# Fitting a nanobody to a helix and a strand edge

How can one binder satisfy both a helix bearing aromatic and charged side chains and a neighbouring strand offering backbone hydrogen bonds? That is the problem at this site on a single-stranded DNA-binding protein from Acidimicrobiaceae. All structures and outcomes here are computed, and none has been checked by experiment.

Target: MRSNTTTTMTAAMAASRQSRGESVNQVTLIGRLISSPDLRETPSGKHVTTVRIAVQAGYHSGFFDVVLWGQAAEFATRYLTKGRLVYVAGRLNSRQWHATDASTRRTVEIVANRLQALSRKSAPAAPAA

Starting nanobody: QVQLQESGGGLVQAGGSLRLSCAASGNNISTWTVGWYRQAPGKEREFVAGIAVGFIAYADSVKGRFTISRDNAKNTVYLQMNSLKPEDTAVYYCAAYESGSKREYWGQGTQVTVSS

In silico complex, binder last:
Amino acid sequence: MRSNTTTTMTAAMAASRQSRGESVNQVTLIGRLISSPDLRETPSGKHVTTVRIAVQAGYHSGFFDVVLWGQAAEFATRYLTKGRLVYVAGRLNSRQWHATDASTRRTVEIVANRLQALSRKSAPAAPAA
Amino acid sequence: QVQLQESGGGLVQAGGSLRLSCAASGNNISTWTVGWYRQAPGKEREFVAGIAVGFIAYADSVKGRFTISRDNAKNTVYLQMNSLKPEDTAVYYCAAYESGSKREYWGQGTQVTVSS
């Protein structure tokens, strides 16, 4: 009685005008690189690197994987090193992979479309007393 | 094939400002990675700042004082240098990199001298 509907929805979107829906997928983080980028090449010849950033939020901190493609990967590998404070903007990407015990796992990563080093100056000393 | 020409260097007193330009000819570099580097006498060339589409990085020694930007209409990348220190005295070079290419294109350099 159960049916597979995955293929039907994709075909309907391709065969007719796109149905308008509202989705927002944006993420903005400031954090420090905990690893230096290492440039990799996919079998299709695209450059990619993944870096992990540490983000402090109040009493909690988290670690987020940031994926950079193409020129972004080349840029990061050329100019970024472990410990750099960065602003990152991008989108979440949910992907599925199979572990060695044959279980299916899901991972969420950030695909960056903007990154810049941040510089924060301390406030000047208080004016003369 | 691209040619890069730096300009805007000169003598400036400590605390002053200069803006360097890296003008490209022979190809459009609006989508390329461009970096600024500097070399003081007797020292190795060091990274200063880099820009690509959506990406910017600075060396720790210049962050908060220097700003890299580009004007695609003029095919030019800039380095705005504020709060200059004698330690910033060097020849400044720009370099450009096309994505997926191993080729590097370098300018001839422009001298920046910061007097105390």

Numbering is sequential along each chain, not an antibody scheme. The target's helix presents Gln71, Ala72, Glu74, Phe75, Arg78 and Tyr79, and the strand runs from Asn113 to Ala117. Every replacement is in the binder, and each candidate is compared with the template, the best design so far.

## Gly50Ala/Ile56Tyr

Q: The Gly50Ala/Ile56Tyr candidate and the template are predicted to bind about equally. True or false?

A: False; the candidate is predicted to bind better. In CDR2, Gly50 only grazes the target's Phe75 and Tyr79, whereas alanine's methyl rests against both. Tyr56 keeps the backbone hydrogen bonds to the target's Leu115 and Ala117 and adds packing against Gln116. Either added contact could help, and both replacements enter the template.

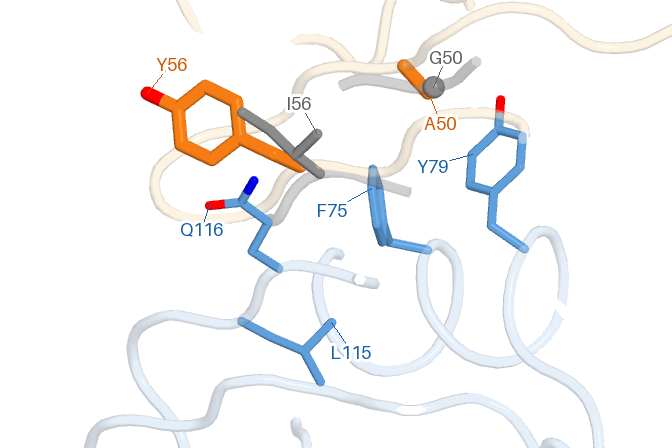
Gly50Ala/Ile56Tyr near the target's Phe75, Tyr79, Leu115 and Gln116, with old side chains gray, new ones orange and target residues blue. The close-ups each come from a single predicted structure, whose polar contacts are dashed; some don't hold up in repeat predictions, and the text doesn't count them.

## Phe55Leu/Tyr58Ala

Q: Give me a call on Phe55Leu/Tyr58Ala: keep, cut or indifferent?

A: Keep; predicted binding improves greatly. Position 55 sits between helix and strand. Leucine retains the target's Ala72, Phe75, Arg114 and Leu115, gives up Leu68 and Asn113, and picks up Gln71. Position 58 bonds to the target's Arg84 through its backbone, which needs no ring. Leucine may fit more comfortably, but the credit is shared, and both replacements carry forward.

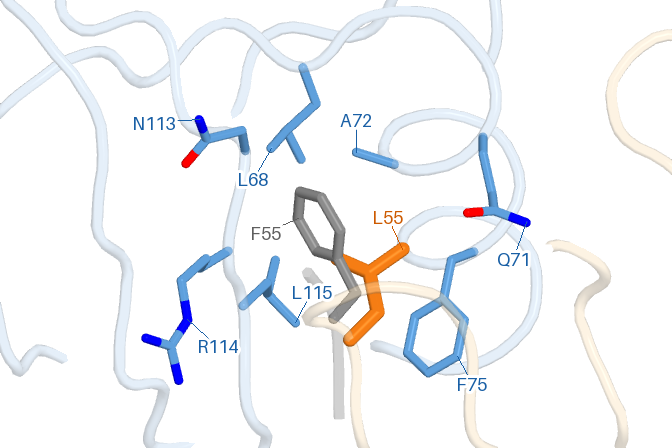
Phe55Leu among target residues including Gln71, Ala72, Phe75 and Leu115.

## Thr31Ser

Q: Could you tell me whether Thr31Ser loses or gains predicted affinity?

A: Neither; it is about level. This CDR1 position hydrogen-bonds to the target's Gln71 through its backbone either way, so threonine's methyl seems dispensable. The template stays.

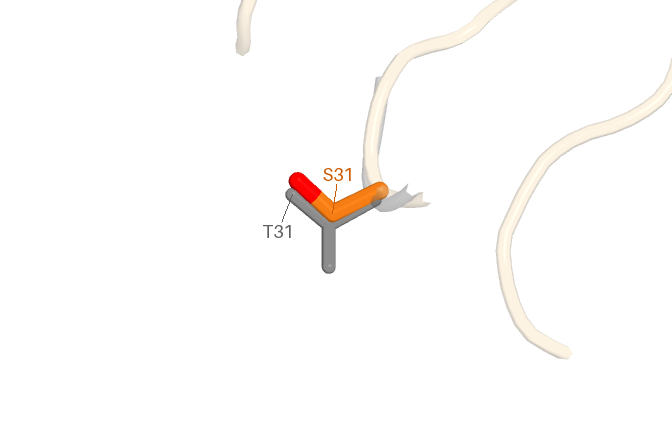
Thr31Ser, with no target residue close enough to be drawn.

## Ala52Phe/Leu55Tyr

Q: Ala52Phe/Leu55Tyr should bind about as well as the template. True or false?

A: False; it is predicted to bind far worse. Phe52 adds the target's Ala72 to alanine's contacts with Gln71 and Phe75, and Tyr55 reaches the backbone of Ala112. However, the binder's Val53 and Ser99 lose hydrogen bonds to the helix. Two added rings may crowd the interface.

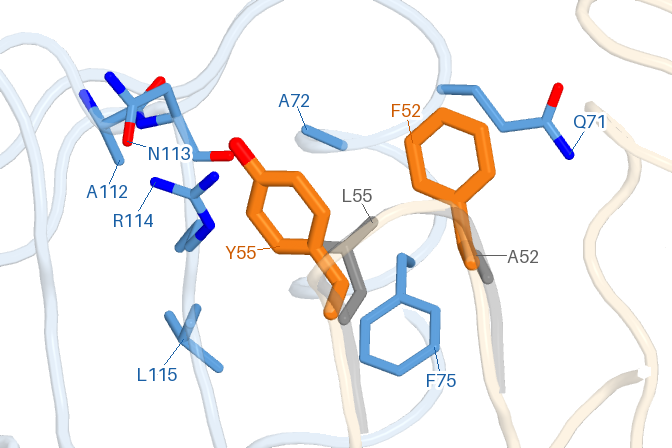
Ala52Phe/Leu55Tyr near the target's Gln71, Phe75, Ala112 and Leu115.

## Thr31Asp/Ser99Asn

Q: What is your call on Thr31Asp/Ser99Asn: keep, cut or indifferent?

A: Cut; modelled binding worsens. Asp31 preserves its backbone bond. In CDR3, Ser99 bonds to both the target's Gln71 backbone and Glu74, while asparagine bonds only to Gln71. The binder's Thr33 and Gly100 also lose hydrogen bonds. The short hydroxyl probably suits this network, though the new charge at 31 could also matter.

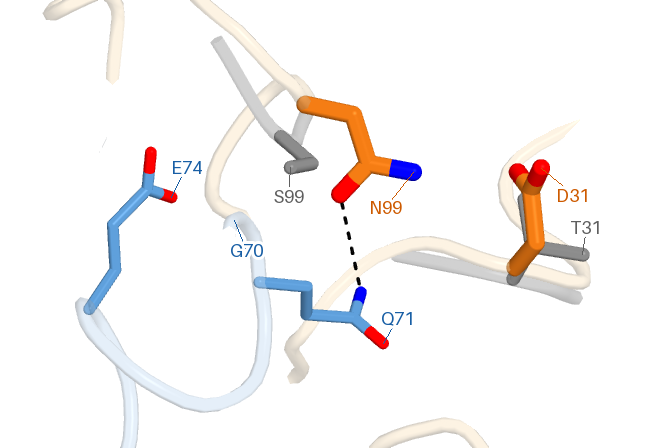
Thr31Asp/Ser99Asn with the target's Gly70, Gln71 and Glu74.

## Ala57Ile/Ala59Leu

Q: Does Ala57Ile/Ala59Leu lose or gain affinity in the model?

A: It loses a great deal of predicted affinity. Ile57 extends from the target's Phe75 to Tyr79, Leu80 and Ala117, while Leu59 loses alanine's faint contact with Arg84. The binder's Gly54 loses its backbone bond to the target's Leu115, suggesting that added bulk disturbs the strand pairing.

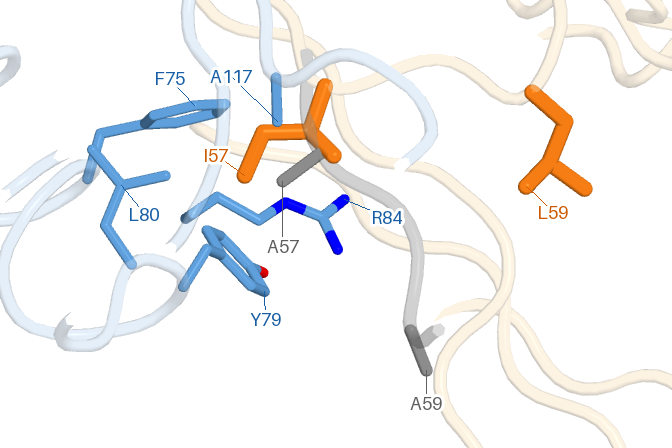
Ala57Ile/Ala59Leu near the target's Phe75, Tyr79, Leu80, Arg84 and Ala117.

## Leu55Phe/Tyr56Ile

Q: Leu55Phe/Tyr56Ile and the template are expected to bind about equally. True or false?

A: False; predicted binding is far worse. Both positions return to their starting residues. Phe55 trades the target's Gln71 for Leu68 and Asn113, Ile56 lets go of Gln116, and the binder's Asp60 loses a salt bridge to the target's Arg120. Restoring these residues is costly even with Ala58 retained, so the earlier gains probably owe something to Leu55, Tyr56 or both.

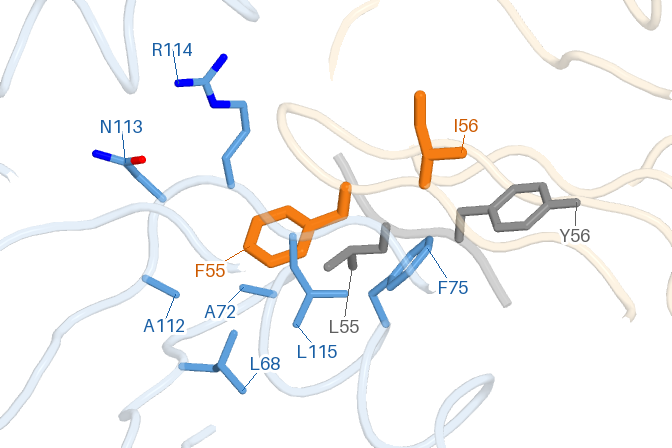
Leu55Phe/Tyr56Ile near the target's Leu68, Phe75, Asn113 and Leu115.

## Gly100His

Q: Keep, cut or indifferent on Gly100His?

A: Cut; computed binding weakens. Glycine's backbone bonds to the target's Glu74, but histidine finds no lasting contact, and neighbouring Ser99 loses its hold on the target's Gln71. CDR3 may need glycine's conformational freedom here. A new salt bridge from the binder's Glu104 to the target's Arg78 does not compensate.

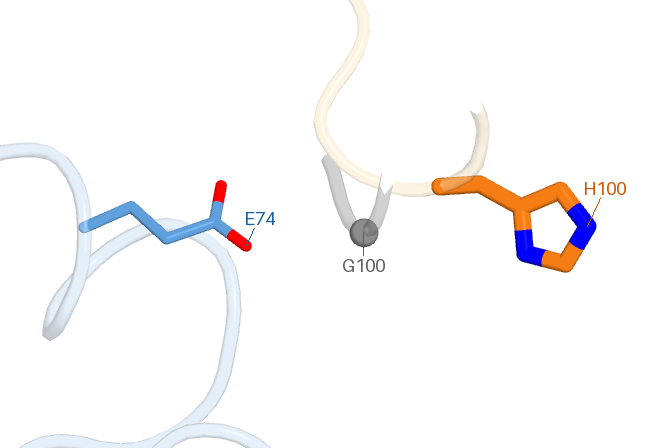
Gly100His with the target's Glu74.

## Thr33Ile/Tyr97Arg

Q: Would you tell me whether Thr33Ile/Tyr97Arg loses or gains predicted affinity?

A: It loses predicted affinity. In CDR1, isoleucine lacks the hydroxyl that bonds to the target's Gln71, and it also leaves Phe75. In CDR3, Tyr97 lies against the target's Arg78; arginine instead forms a salt bridge with Glu74 but brings positive charge beside Arg78. Either the lost bond or repulsion could be responsible.

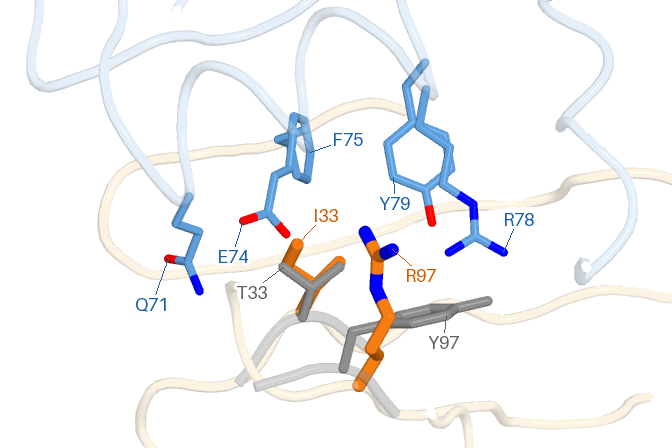
Thr33Ile/Tyr97Arg with the target's Gln71, Glu74, Phe75, Arg78 and Tyr79.

## Leu55Tyr/Ser99Ala

Q: Leu55Tyr/Ser99Ala should roughly match the template. True or false?

A: False; it is predicted to bind far worse. Tyr55 gains the target's Asn113 but leaves Gln71. Ala99 still touches Gln71 but, without a hydroxyl, forfeits the bonds to its backbone and to Glu74. Both replacements plausibly loosen the grip on the helix.

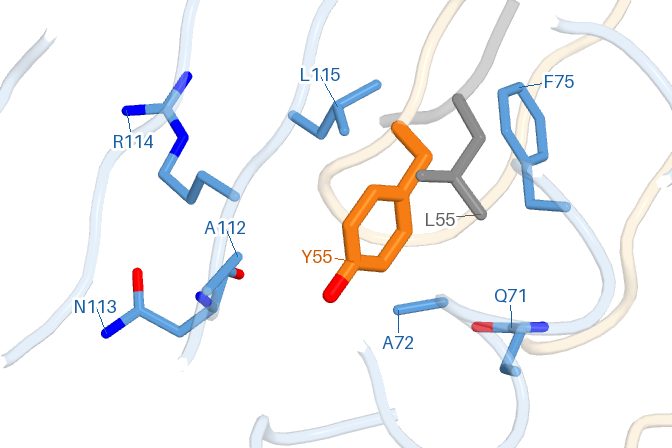
Leu55Tyr near the target's Gln71, Phe75, Asn113 and Leu115.

## Ala52Gly

Q: Give me a call on Ala52Gly: keep, cut or indifferent?

A: Keep; predicted binding improves. Alanine presses against the target's Gln71 and Phe75, while glycine merely brushes them, so contacts do not explain the gain. Extra room or backbone freedom may help CDR2 settle. Gly52 joins the template.

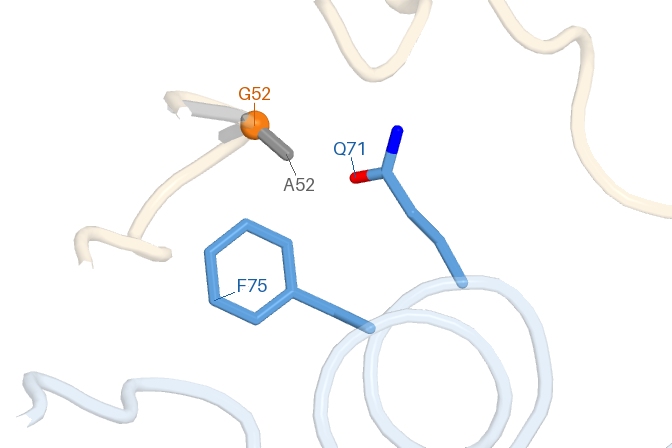
Ala52Gly with the target's Gln71 and Phe75.

## Leu55Ile/Tyr56Arg

Q: Is Leu55Ile/Tyr56Arg expected to lose or gain affinity?

A: It loses heavily in the prediction. Ile55 holds the target's Phe75 and Leu115 but misses Gln71 and Ala72, perhaps because it branches nearer the backbone than leucine. Arg56 keeps the strand bonds without tyrosine's packing on Gln116. The binder's Thr31 also loses its bond to the target's Gln71.

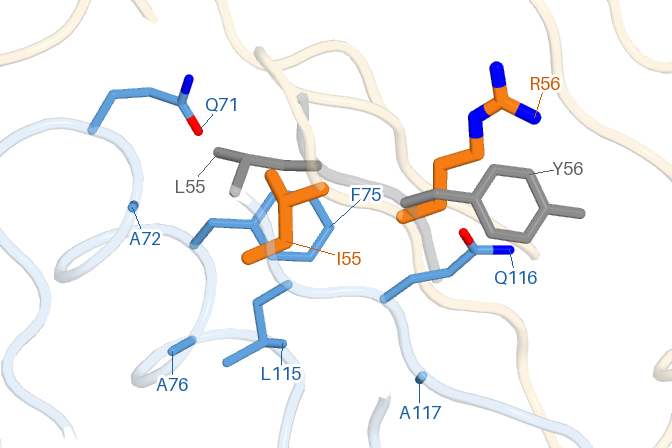
Leu55Ile/Tyr56Arg near the target's Gln71, Ala72, Phe75, Leu115 and Gln116.

## Tyr56Ile/Ala58Tyr

Q: Tyr56Ile/Ala58Tyr and the template are predicted to bind about equally. True or false?

A: False; modelled binding is worse. Both positions keep their backbone bonds, and this time Ile56 also touches the target's Gln116, so the contacts leave the loss unexplained. With Leu55 retained, the result suggests that Tyr56, Ala58 or both matter too.

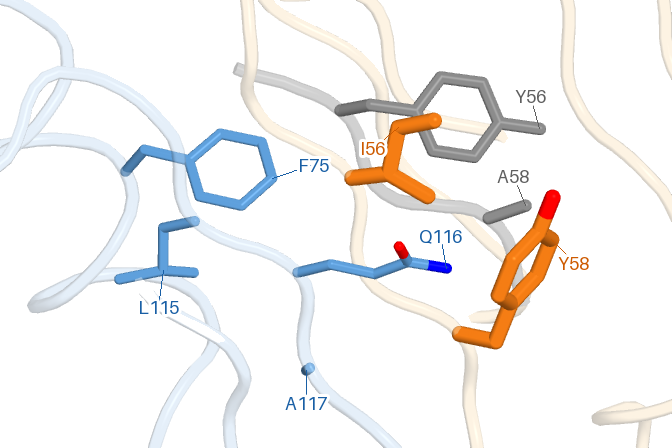
Tyr56Ile/Ala58Tyr near the target's Phe75, Leu115, Gln116 and Ala117.

## Leu55Phe/Tyr97Arg

Q: How do you call Leu55Phe/Tyr97Arg: keep, cut or indifferent?

A: Cut; predicted binding falls sharply. Phe55 keeps leucine's contacts and adds the target's Asn113 and Arg114, so touching more is no guarantee. Arg97 again gives up packing for a like charge beside the target's Arg78, now without the Glu74 salt bridge. Crowding and repulsion may both contribute.

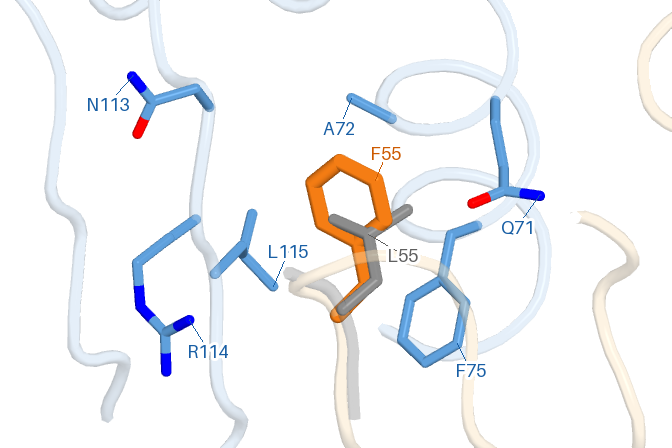
Leu55Phe near the target's Gln71, Phe75, Asn113 and Arg114.

## Ala50Leu

Q: Could you tell me whether Ala50Leu loses or gains predicted affinity?

A: It loses a great deal in the prediction, and no reliable bound arrangement emerges, so its contacts are unknown. Alanine already meets the target's Phe75 and Tyr79, and leucine is probably too large for that space.

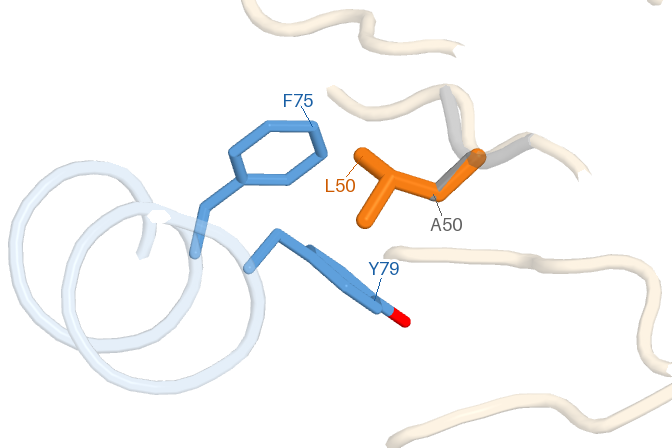
Ala50Leu laid onto the template's pose, with the target's Phe75 and Tyr79.

## What this target wants

The best design carries Gly50Ala/Ala52Gly/Phe55Leu/Ile56Tyr/Tyr58Ala. It is predicted to bind far better than the start, with a confidently modelled interface.

Final nanobody: QVQLQESGGGLVQAGGSLRLSCAASGNNISTWTVGWYRQAPGKEREFVAAIGVGLYAAADSVKGRFTISRDNAKNTVYLQMNSLKPEDTAVYYCAAYESGSKREYWGQGTQVTVSS

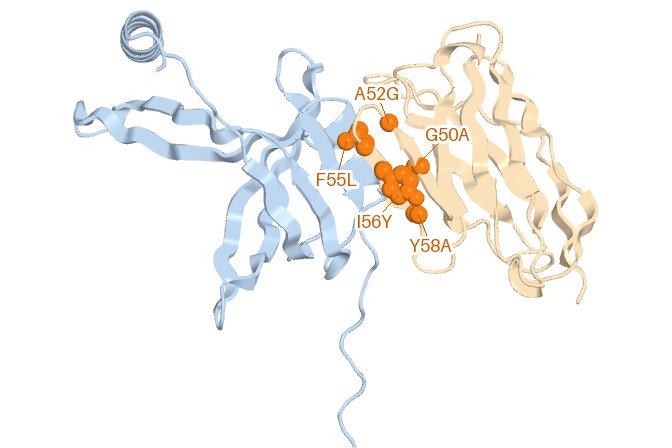
The final complex, target pale blue and binder pale orange, with side chains that differ from the start as orange spheres.

The predictions favor a compact CDR2 against the target's Phe75 and Tyr79, with alanine at binder positions 50 and 57 and glycine at 52. They favor leucine at 55: every candidate replacing it fares far worse, though each carries a second replacement. The backbones of binder Gly54 and Tyr56 pair with the target's strand, Tyr56 covers Gln116, and Ala58 bonds to Arg84 through its backbone.

Along the helix, the models favor small hydroxyl side chains at binder positions 33 and 99 and glycine at 100 to engage the target's Gln71 and Glu74, with threonine or serine at 31. Binder Tyr97 lies against the target's Arg78, while framework Tyr37 and Phe47 meet Tyr79. The predictions argue against bulk at 50, rings at 55, positive charge at 97, and extra contacts bought at the expense of existing hydrogen bonds.